User: The target is an acyltransferase from Bacteroidales.

Target sequence: MLIRDRLEIGKYTRIGFLSFFMDCDDHFTVNTDTLNVTRNKQPIVIGRYCWIACKTFVKKGVVLPDYTIVASANAVLTKDYSDIGEYCVLGGVPAKVIGRGIRRIYNWKAEARLKEYFDEHPEATTFDPGIADDQIDEYCLSNAIHL

Starting binder: GVSEVAYTLLLVLRMIIADMDNKNLKKQIEKAIDKFEKSDDNSESSAQDFVKELNQILAEDAASGGSSSNGPFGRLEKVEIDKDGNLTFEFKDN

Backbone model:
Amino acid sequence: MLIRDRLEIGKYTRIGFLSFFMDCDDHFTVNTDTLNVTRNKQPIVIGRYCWIACKTFVKKGVVLPDYTIVASANAVLTKDYSDIGEYCVLGGVPAKVIGRGIRRIYNWKAEARLKEYFDEHPEATTFDPGIADDQIDEYCLSNAIHL
Amino acid sequence: GVSEVAYTLLLVLRMIIADMDNKNLKKQIEKAIDKFEKSDDNSESSAQDFVKELNQILAEDAASGGSSSNGPFGRLEKVEIDKDGNLTFEFKDN
């Protein structure tokens, strides 16, 4: 990673292999319409419970809300994403919202049961865990570390 | 929980040091990581003590004039764990 100022990472955020963080530009540019020069360094701020997939490029001034998923491979995060809200999936170059209302299940016990279920039911494409809206946090976040 | 802080701290710290140009500083940080992992104590108090050790290693390297530059990127200067378990990694630009 190439950090010249600051990197902030909320608790329980997972970062995939070969991801790259760069909080500065090496050179300056001028906007020909406004005649302004933009600051070259801007801290990177990643929220809590984010999942950044492998080979994600994170540019200066990126802010991710809590519970943001960055989809697999070669996404380039380019700006402050504070306005997208929670539970979004980002992807592409430049990265944009490609999904909403998606949460990673950190609960290793739930994951183990899900793997077993889909192995036993190869025709199934979905699973109903039988949870209400107010149980989603517990379902996703209990047993979040498998040591 | 407390183990969450230790997990994230080690993950990010390994990414920072992976291609660190300052070989001596890299080895000192790796040694501190190994000691922390072998302690089998992932409490928040143990993680805070580890961060104090890291910051002392960083301060001693800076004071010795070891390297004014860690290559094309800034020098890791400080690591903090806040009261909520969030991590900050501060760098000095070269």
């Amino acid at each position: 990673m190439l950090i010249r100022d600051r990197l902030e990472i909320g608790k329980y955020t997972r970062i995939g292999f070969l991801s790259f963080f760069m909080d500065c530009d090496d050179h300056f540019t001028v906007n020909t319409d406004t005649l302004n020069v933009t600051r070259n360094k801007q801290p990177i701020v990643i929220g809590r419970y984010c999942w950044i997939a492998c080979k994600t490029f994170v540019k200066k001034g990126v802010v991710l809300p809590d519970y943001t998923i960055v989809a697999s491979a070669n996404a380039v995060l380019t700006k402050d994403y504070s306005d997208i809200g929670e539970y979004c999936v980002l992807g592409g170059v430049p990265a944009k919202v490609i999904g909403r209302g998606i949460r990673r299940i950190y609960n290793w016990k739930a994951e183990a049961r899900l793997k077993e279920y889909f192995d036993e039911h190869p025709e199934a494409t979905t699973f109903d865990p039988g949870i209400a809206d107010d149980q989603i946090d517990e379902y996703c976040l209990s047993n979040a570390i498998h040591l | 929980g407390v183990s969450e802080v230790a997990y994230t701290l080690l993950l990010v710290l390994r990414m920072i040091i992976a291609d660190m140009d300052n070989k001596n500083l890299k080895k000192q940080i790796e040694k501190a990581i190994d000691k922390f992992e072998k302690s089998d104590d992932n409490s928040e108090s143990s993680a805070q003590d580890f961060v104090k050790e890291l910051n002392q290693i960083l301060a001693e390297d800076a004071a010795s004039g070891g390297s004014s530059s860690n290559g094309p990127f800034g020098r890791l200067e400080k690591v903090e764990i806040d009261k909520d378990g969030n991590l900050t990694f501060e760098f000095k630009d070269n």

Reply: All structures and binding effects discussed here are computed predictions, not experimental measurements.

User: In the binder's second strand, Phe89 makes a backbone hydrogen bond with target Leu7, while Phe91 makes one with target Asp5 and packs against Ile3, Arg4 and Asp5. What does F89H/F91Y do?

Reply: It is predicted to diminish binding sharply, leaving no reliable bound arrangement. Both rings become more polar, which may suit the nearby hydrophobic residues poorly.

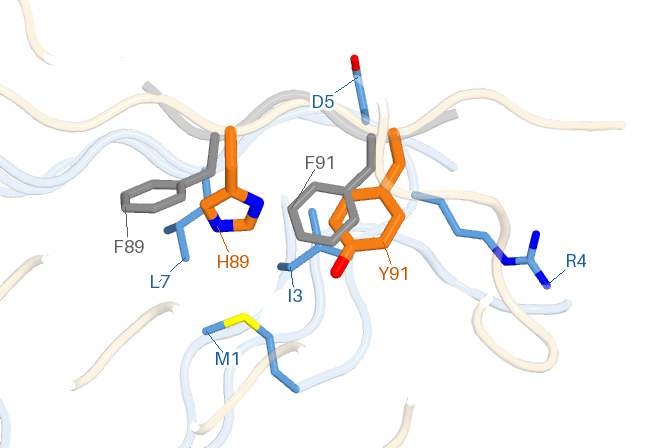
F89H/F91Y near target Ile3, Asp5 and Leu7, with old side chains gray, new ones orange and target residues blue. In every panel, a dashed line is a polar contact in that particular model; the text follows the consensus of the predictions, so the two can differ.

User: And G74D/E90D? Loop residue Gly74 hydrogen-bonds to the target's Ile3 backbone, and Glu90 lies against its Arg6.

Reply: This mutant ranks lower. Asp90 forms a salt bridge with Arg6, but Asp74 has no lasting target contact, and binder Asp93 loses target Arg4. The loop may need glycine's flexibility.

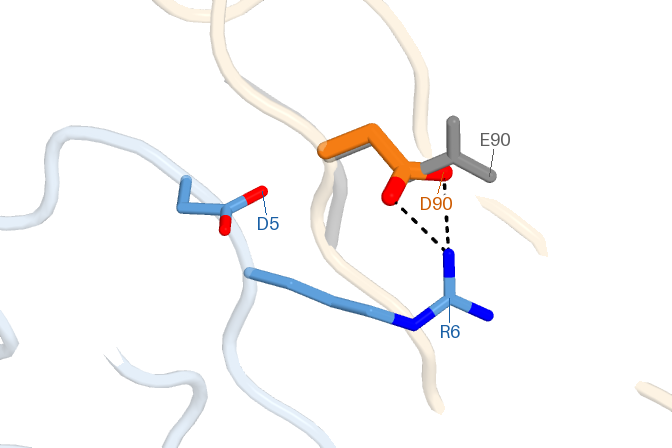
E90D beside target Asp5 and Arg6.

User: V12S/F89L changes Val12, which touches target Ile9 from the first helix, along with Phe89.

Reply: Predicted binding is greatly reduced, and the binder has no convincing placement. Both substitutions remove hydrophobic bulk, possibly weakening the packing between helix, strand and target.

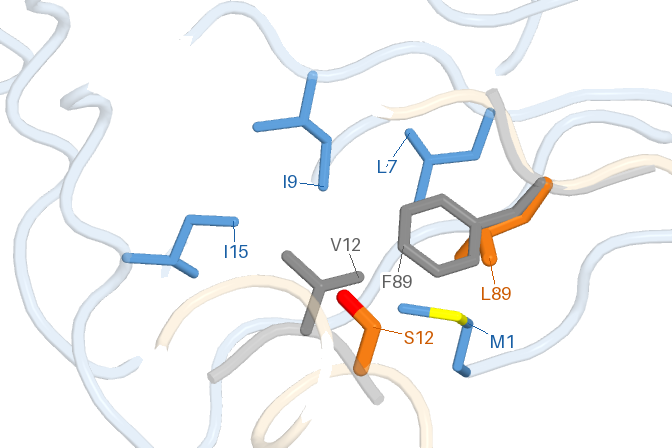
V12S/F89L with target Met1, Leu7, Ile9 and Ile15.

User: What about F89I/F91W, at the positions paired with target Leu7 and Asp5?

Reply: It ranks far lower, again without a dependable pose. Tryptophan may crowd the site, or isoleucine may replace the ring poorly.

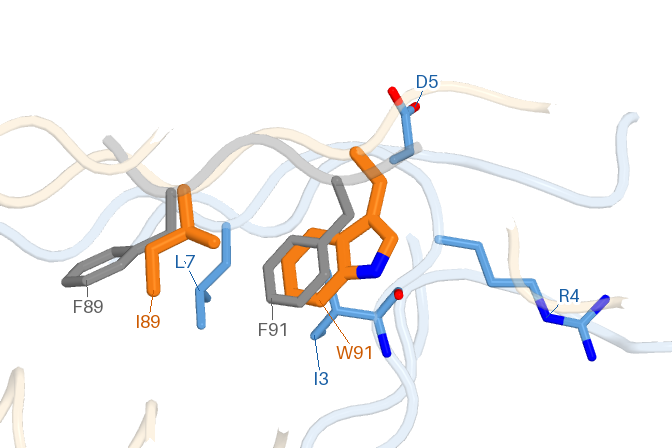
F89I/F91W with target Ile3, Arg4, Asp5 and Leu7.

User: Helix residue Ile16 touches target Met1, and loop residue Asp93 forms salt bridges with target Arg4 and Lys41. How does I16M/D93E fare?

Reply: The pair is predicted to be harmful. Met16 still touches Met1, but Glu93 keeps only Lys41. The shorter aspartate may sit better between the two positive groups.

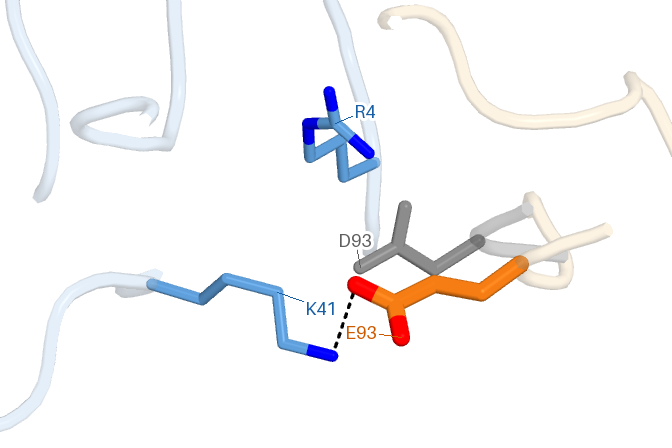
D93E near target Arg4 and Lys41.

User: N86T/D93M also replaces Asp93, plus strand residue Asn86, which rests on target Gly10 and hydrogen-bonds to the target's Lys11 backbone.

Reply: It is predicted to destabilize the complex. Thr86 only grazes target residues 8 to 10, and Met93 only brushes Lys41. Losing a hydrogen bond and the salt bridges is a likely cause.

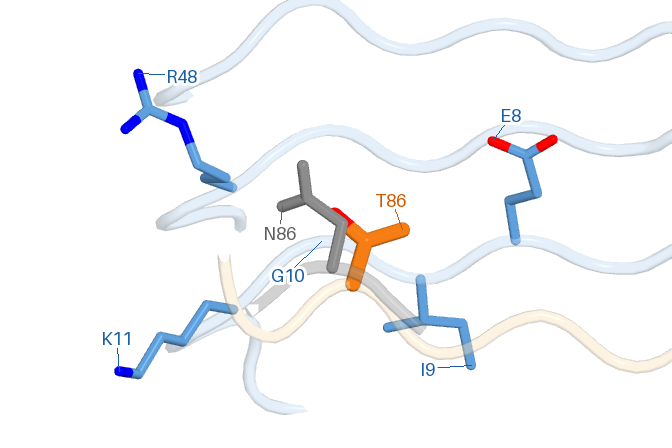
N86T with target Glu8, Ile9, Gly10 and Lys11.

User: Loop residue Pro72 packs against target Leu2 and hydrogen-bonds through its backbone to Arg4, while Phe91 covers target residues 3 to 5. What happens with P72K/F91A?

Reply: It is predicted to boost binding and becomes the template. Lys72 makes no steady contact, while Ala91 keeps the Asp5 backbone bond and still touches Ile3 and Arg4. A small side chain may let the strand settle more comfortably, though either substitution could be responsible.

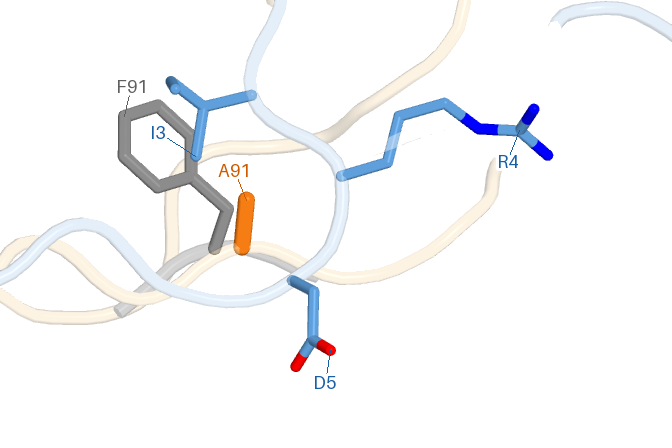
F91A against target Ile3, Arg4 and Asp5.

User: Gly1 has no stable target contact, and Phe89 now both pairs with and packs against target Leu7. What about G1F/F89W?

Reply: Predicted binding is reduced. Phe1 skims target Tyr12, His146 and Leu147, while Trp89 keeps Leu7 and adds Ile9. The contacts don't explain the decline, though the larger ring could strain the binder.

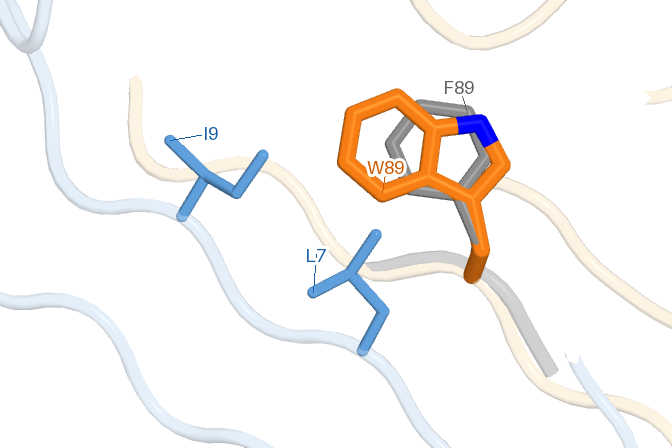
F89W beside target Leu7 and Ile9.

User: In the template, Val12 touches target Met1, and Asp84 lightly touches target Lys11. What does V12F/D84Q do?

Reply: It ranks lower. Phe12 reaches target Met1, Leu7, Ile9, Ile15 and Phe21, but may overfill that space. Gln84 remains marginal and gives up a negative charge near the lysine.

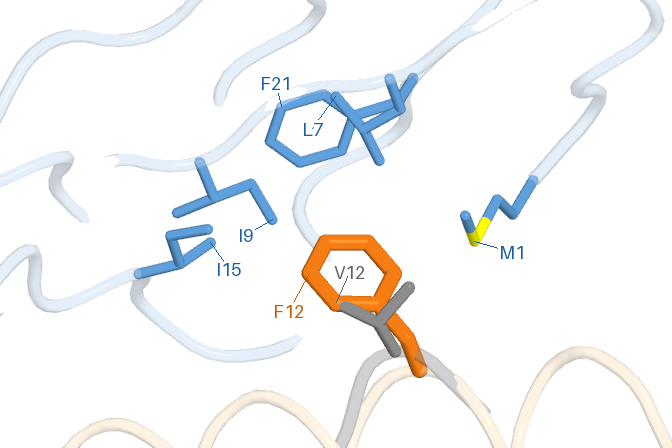
V12F among target Met1, Leu7, Ile9, Ile15 and Phe21.

User: Along the strand, Leu87 pairs with the target's Ile9 backbone, and Thr88 lies against its Arg6 and Glu8. And L87I/T88I?

Reply: Predicted binding is essentially unchanged, so the template stays. Both isoleucines keep those contacts, probably because beta-branched side chains suit strands.

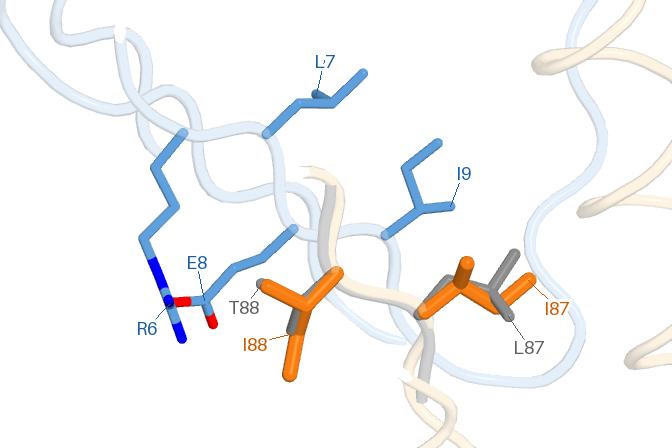
L87I/T88I along target Arg6, Leu7, Glu8 and Ile9.

User: A91K/K92Y replaces the alanine against target Ile3 and Arg4, and a lysine that only brushes Arg4.

Reply: It is predicted to be very harmful, with no trustworthy complex emerging. A long, positive side chain at 91 may clash with this basic patch, although Tyr92 could contribute.

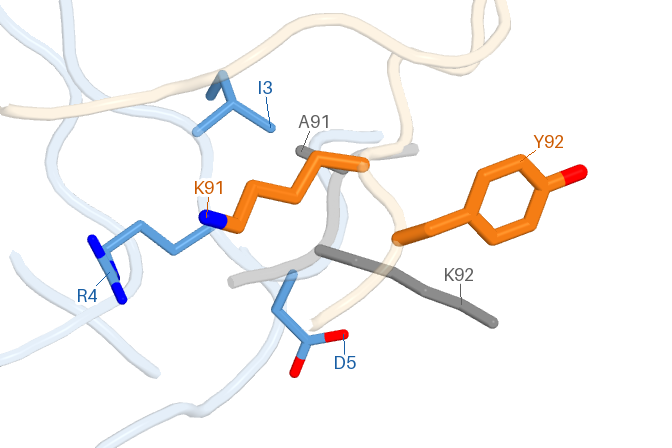
A91K/K92Y near target Ile3, Arg4 and Asp5.

User: Helix residue Met15 packs against target Met1, and Phe89 against target Leu7. How does M15N/F89I compare?

Reply: It ranks much lower. Asn15 hardly reaches Met1, while Ile89 retains both contacts with Leu7. Lost hydrophobic packing at 15, or the missing ring at 89, may be the cause.

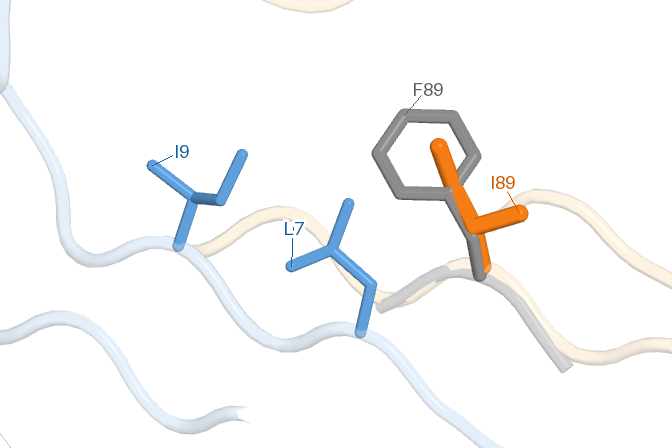
F89I beside target Leu7 and Ile9.

User: Leu11 in the first helix touches target Ile15, while Gln48 in the third has no steady target contact. What about L11K/Q48R?

Reply: It is predicted to stabilize the complex, and this mutant becomes the template. Binder Lys11 hydrogen-bonds to the target's Ile15 backbone, and binder Glu44 gains a salt bridge with the target's own Lys11. Arg48 makes no lasting contact, so Lys11 seems the likelier contributor, its long chain carrying an amine to a backbone oxygen.

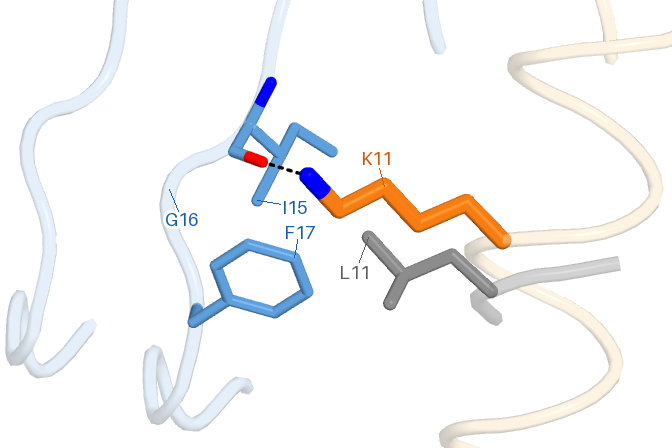
L11K with target Ile15, Gly16 and Phe17.

User: F89L/A91K changes the strand residues resting on target Leu7 and on Ile3 and Arg4. What follows?

Reply: Predicted binding is severely reduced. Both backbone bonds survive, but Leu89 packs against Ile3 instead of Leu7, and Lys91 sits near target Lys41. Charge repulsion and looser packing are plausible reasons.

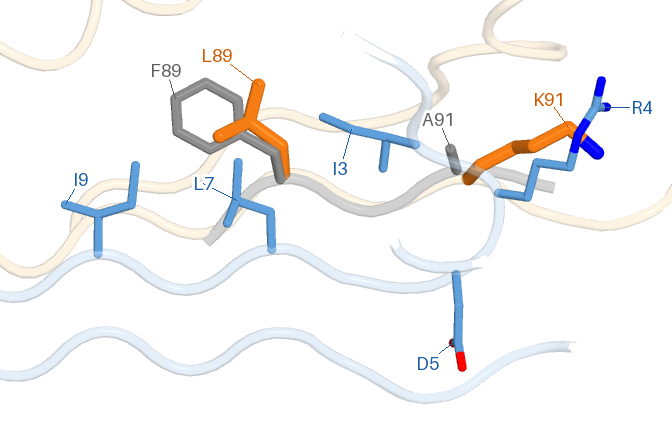
F89L/A91K with target Ile3, Arg4, Asp5, Leu7 and Ile9.

User: Loop residue Phe73 touches target Leu2, and Leu87 pairs with target Ile9. What does F73I/L87K do?

Reply: It is predicted to diminish binding. Those contacts persist, but binder Val5 and Glu44 lose target Lys11. The new positive charge at 87 may disturb that lysine.

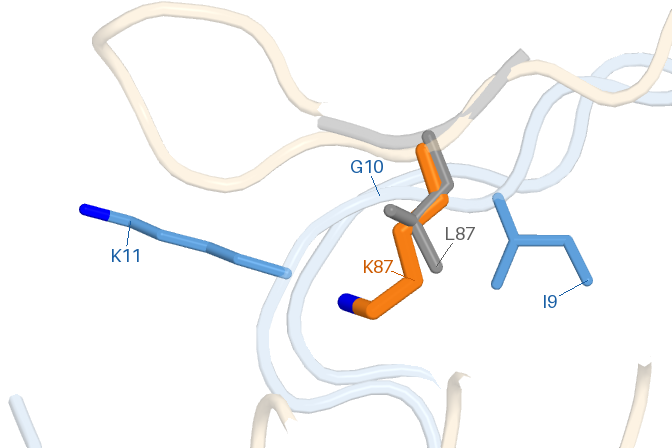
L87K near target Ile9, Gly10 and Lys11.

User: Helix residue Glu4 lies against target Tyr12 and forms a salt bridge with target Arg14. How does E4R/L87I do, with Leu87's Ile9 pairing also involved?

Reply: It ranks lower. Ile87 keeps the pairing, but Arg4 on the binder loses both partners and touches target Ile145 instead. Since Ile87 appeared in an earlier neutral mutant, the charge reversal is the stronger suspect.

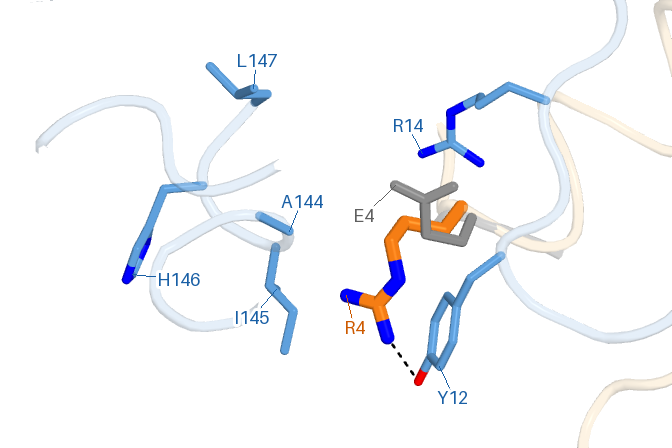
E4R with target Tyr12, Arg14 and Ile145.

User: E44G/A91S alters the third-helix glutamate paired with target Lys11, and the alanine against target Ile3 and Arg4.

Reply: It is predicted to be harmful. Ser91 keeps alanine's contacts and adds a hydrogen bond to the Ile3 backbone, but Gly44 loses the salt bridge. That loss, with glycine's tendency to loosen helices, may outweigh the gain.

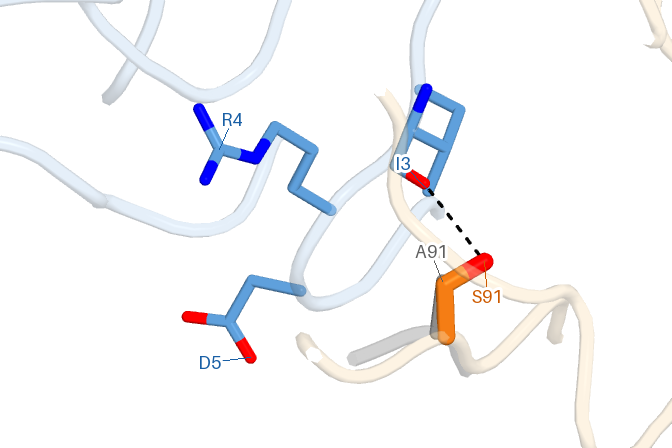
A91S against target Ile3, Arg4 and Asp5.

User: Which design is best overall?

Reply: The template carrying L11K/Q48R/P72K/F91A, which ranks far higher than the starting binder and has a confidently predicted interface.

Final sequence: GVSEVAYTLLKVLRMIIADMDNKNLKKQIEKAIDKFEKSDDNSESSARDFVKELNQILAEDAASGGSSSNGKFGRLEKVEIDKDGNLTFEAKDN

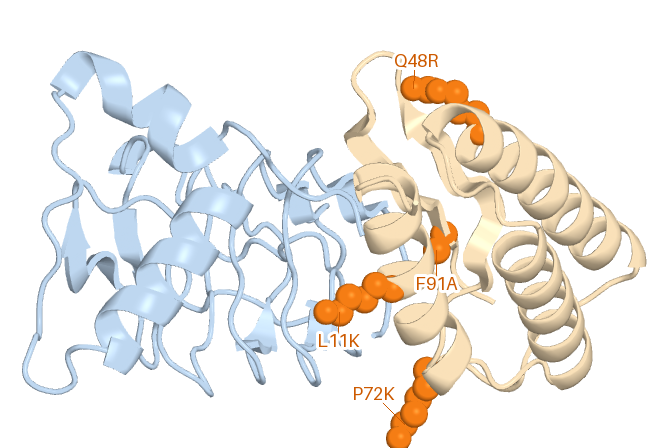
The final complex, with the target pale blue, the binder pale orange and side chains that differ from the start as orange spheres.

User: What does this target want from a binder?

Reply: The predictions favor a strand whose positions 87, 89 and 91 pair with the backbone of target Ile9, Leu7 and Asp5. They favor leucine or isoleucine at 87, phenylalanine at 89 and a small residue, preferably alanine, at 91. Every mutant replacing Phe89 ranks lower, although each carries a second substitution.

Alongside, they favor a helix with moderately sized hydrophobic residues at 12, 15 and 16, covering target Met1, Ile9 and Phe21, and a lysine at 11 reaching the target's Ile15 backbone. Around the edges, binder Glu4, Glu44 and Asp93 meet target Arg14, Lys11 and Lys41, and binder Asn86 holds the target's Lys11 backbone.

They disfavor positive charge at 4, 87 and 91, small polar residues at 12 and 15, and extra bulk at 12 and 89, even when it adds contacts.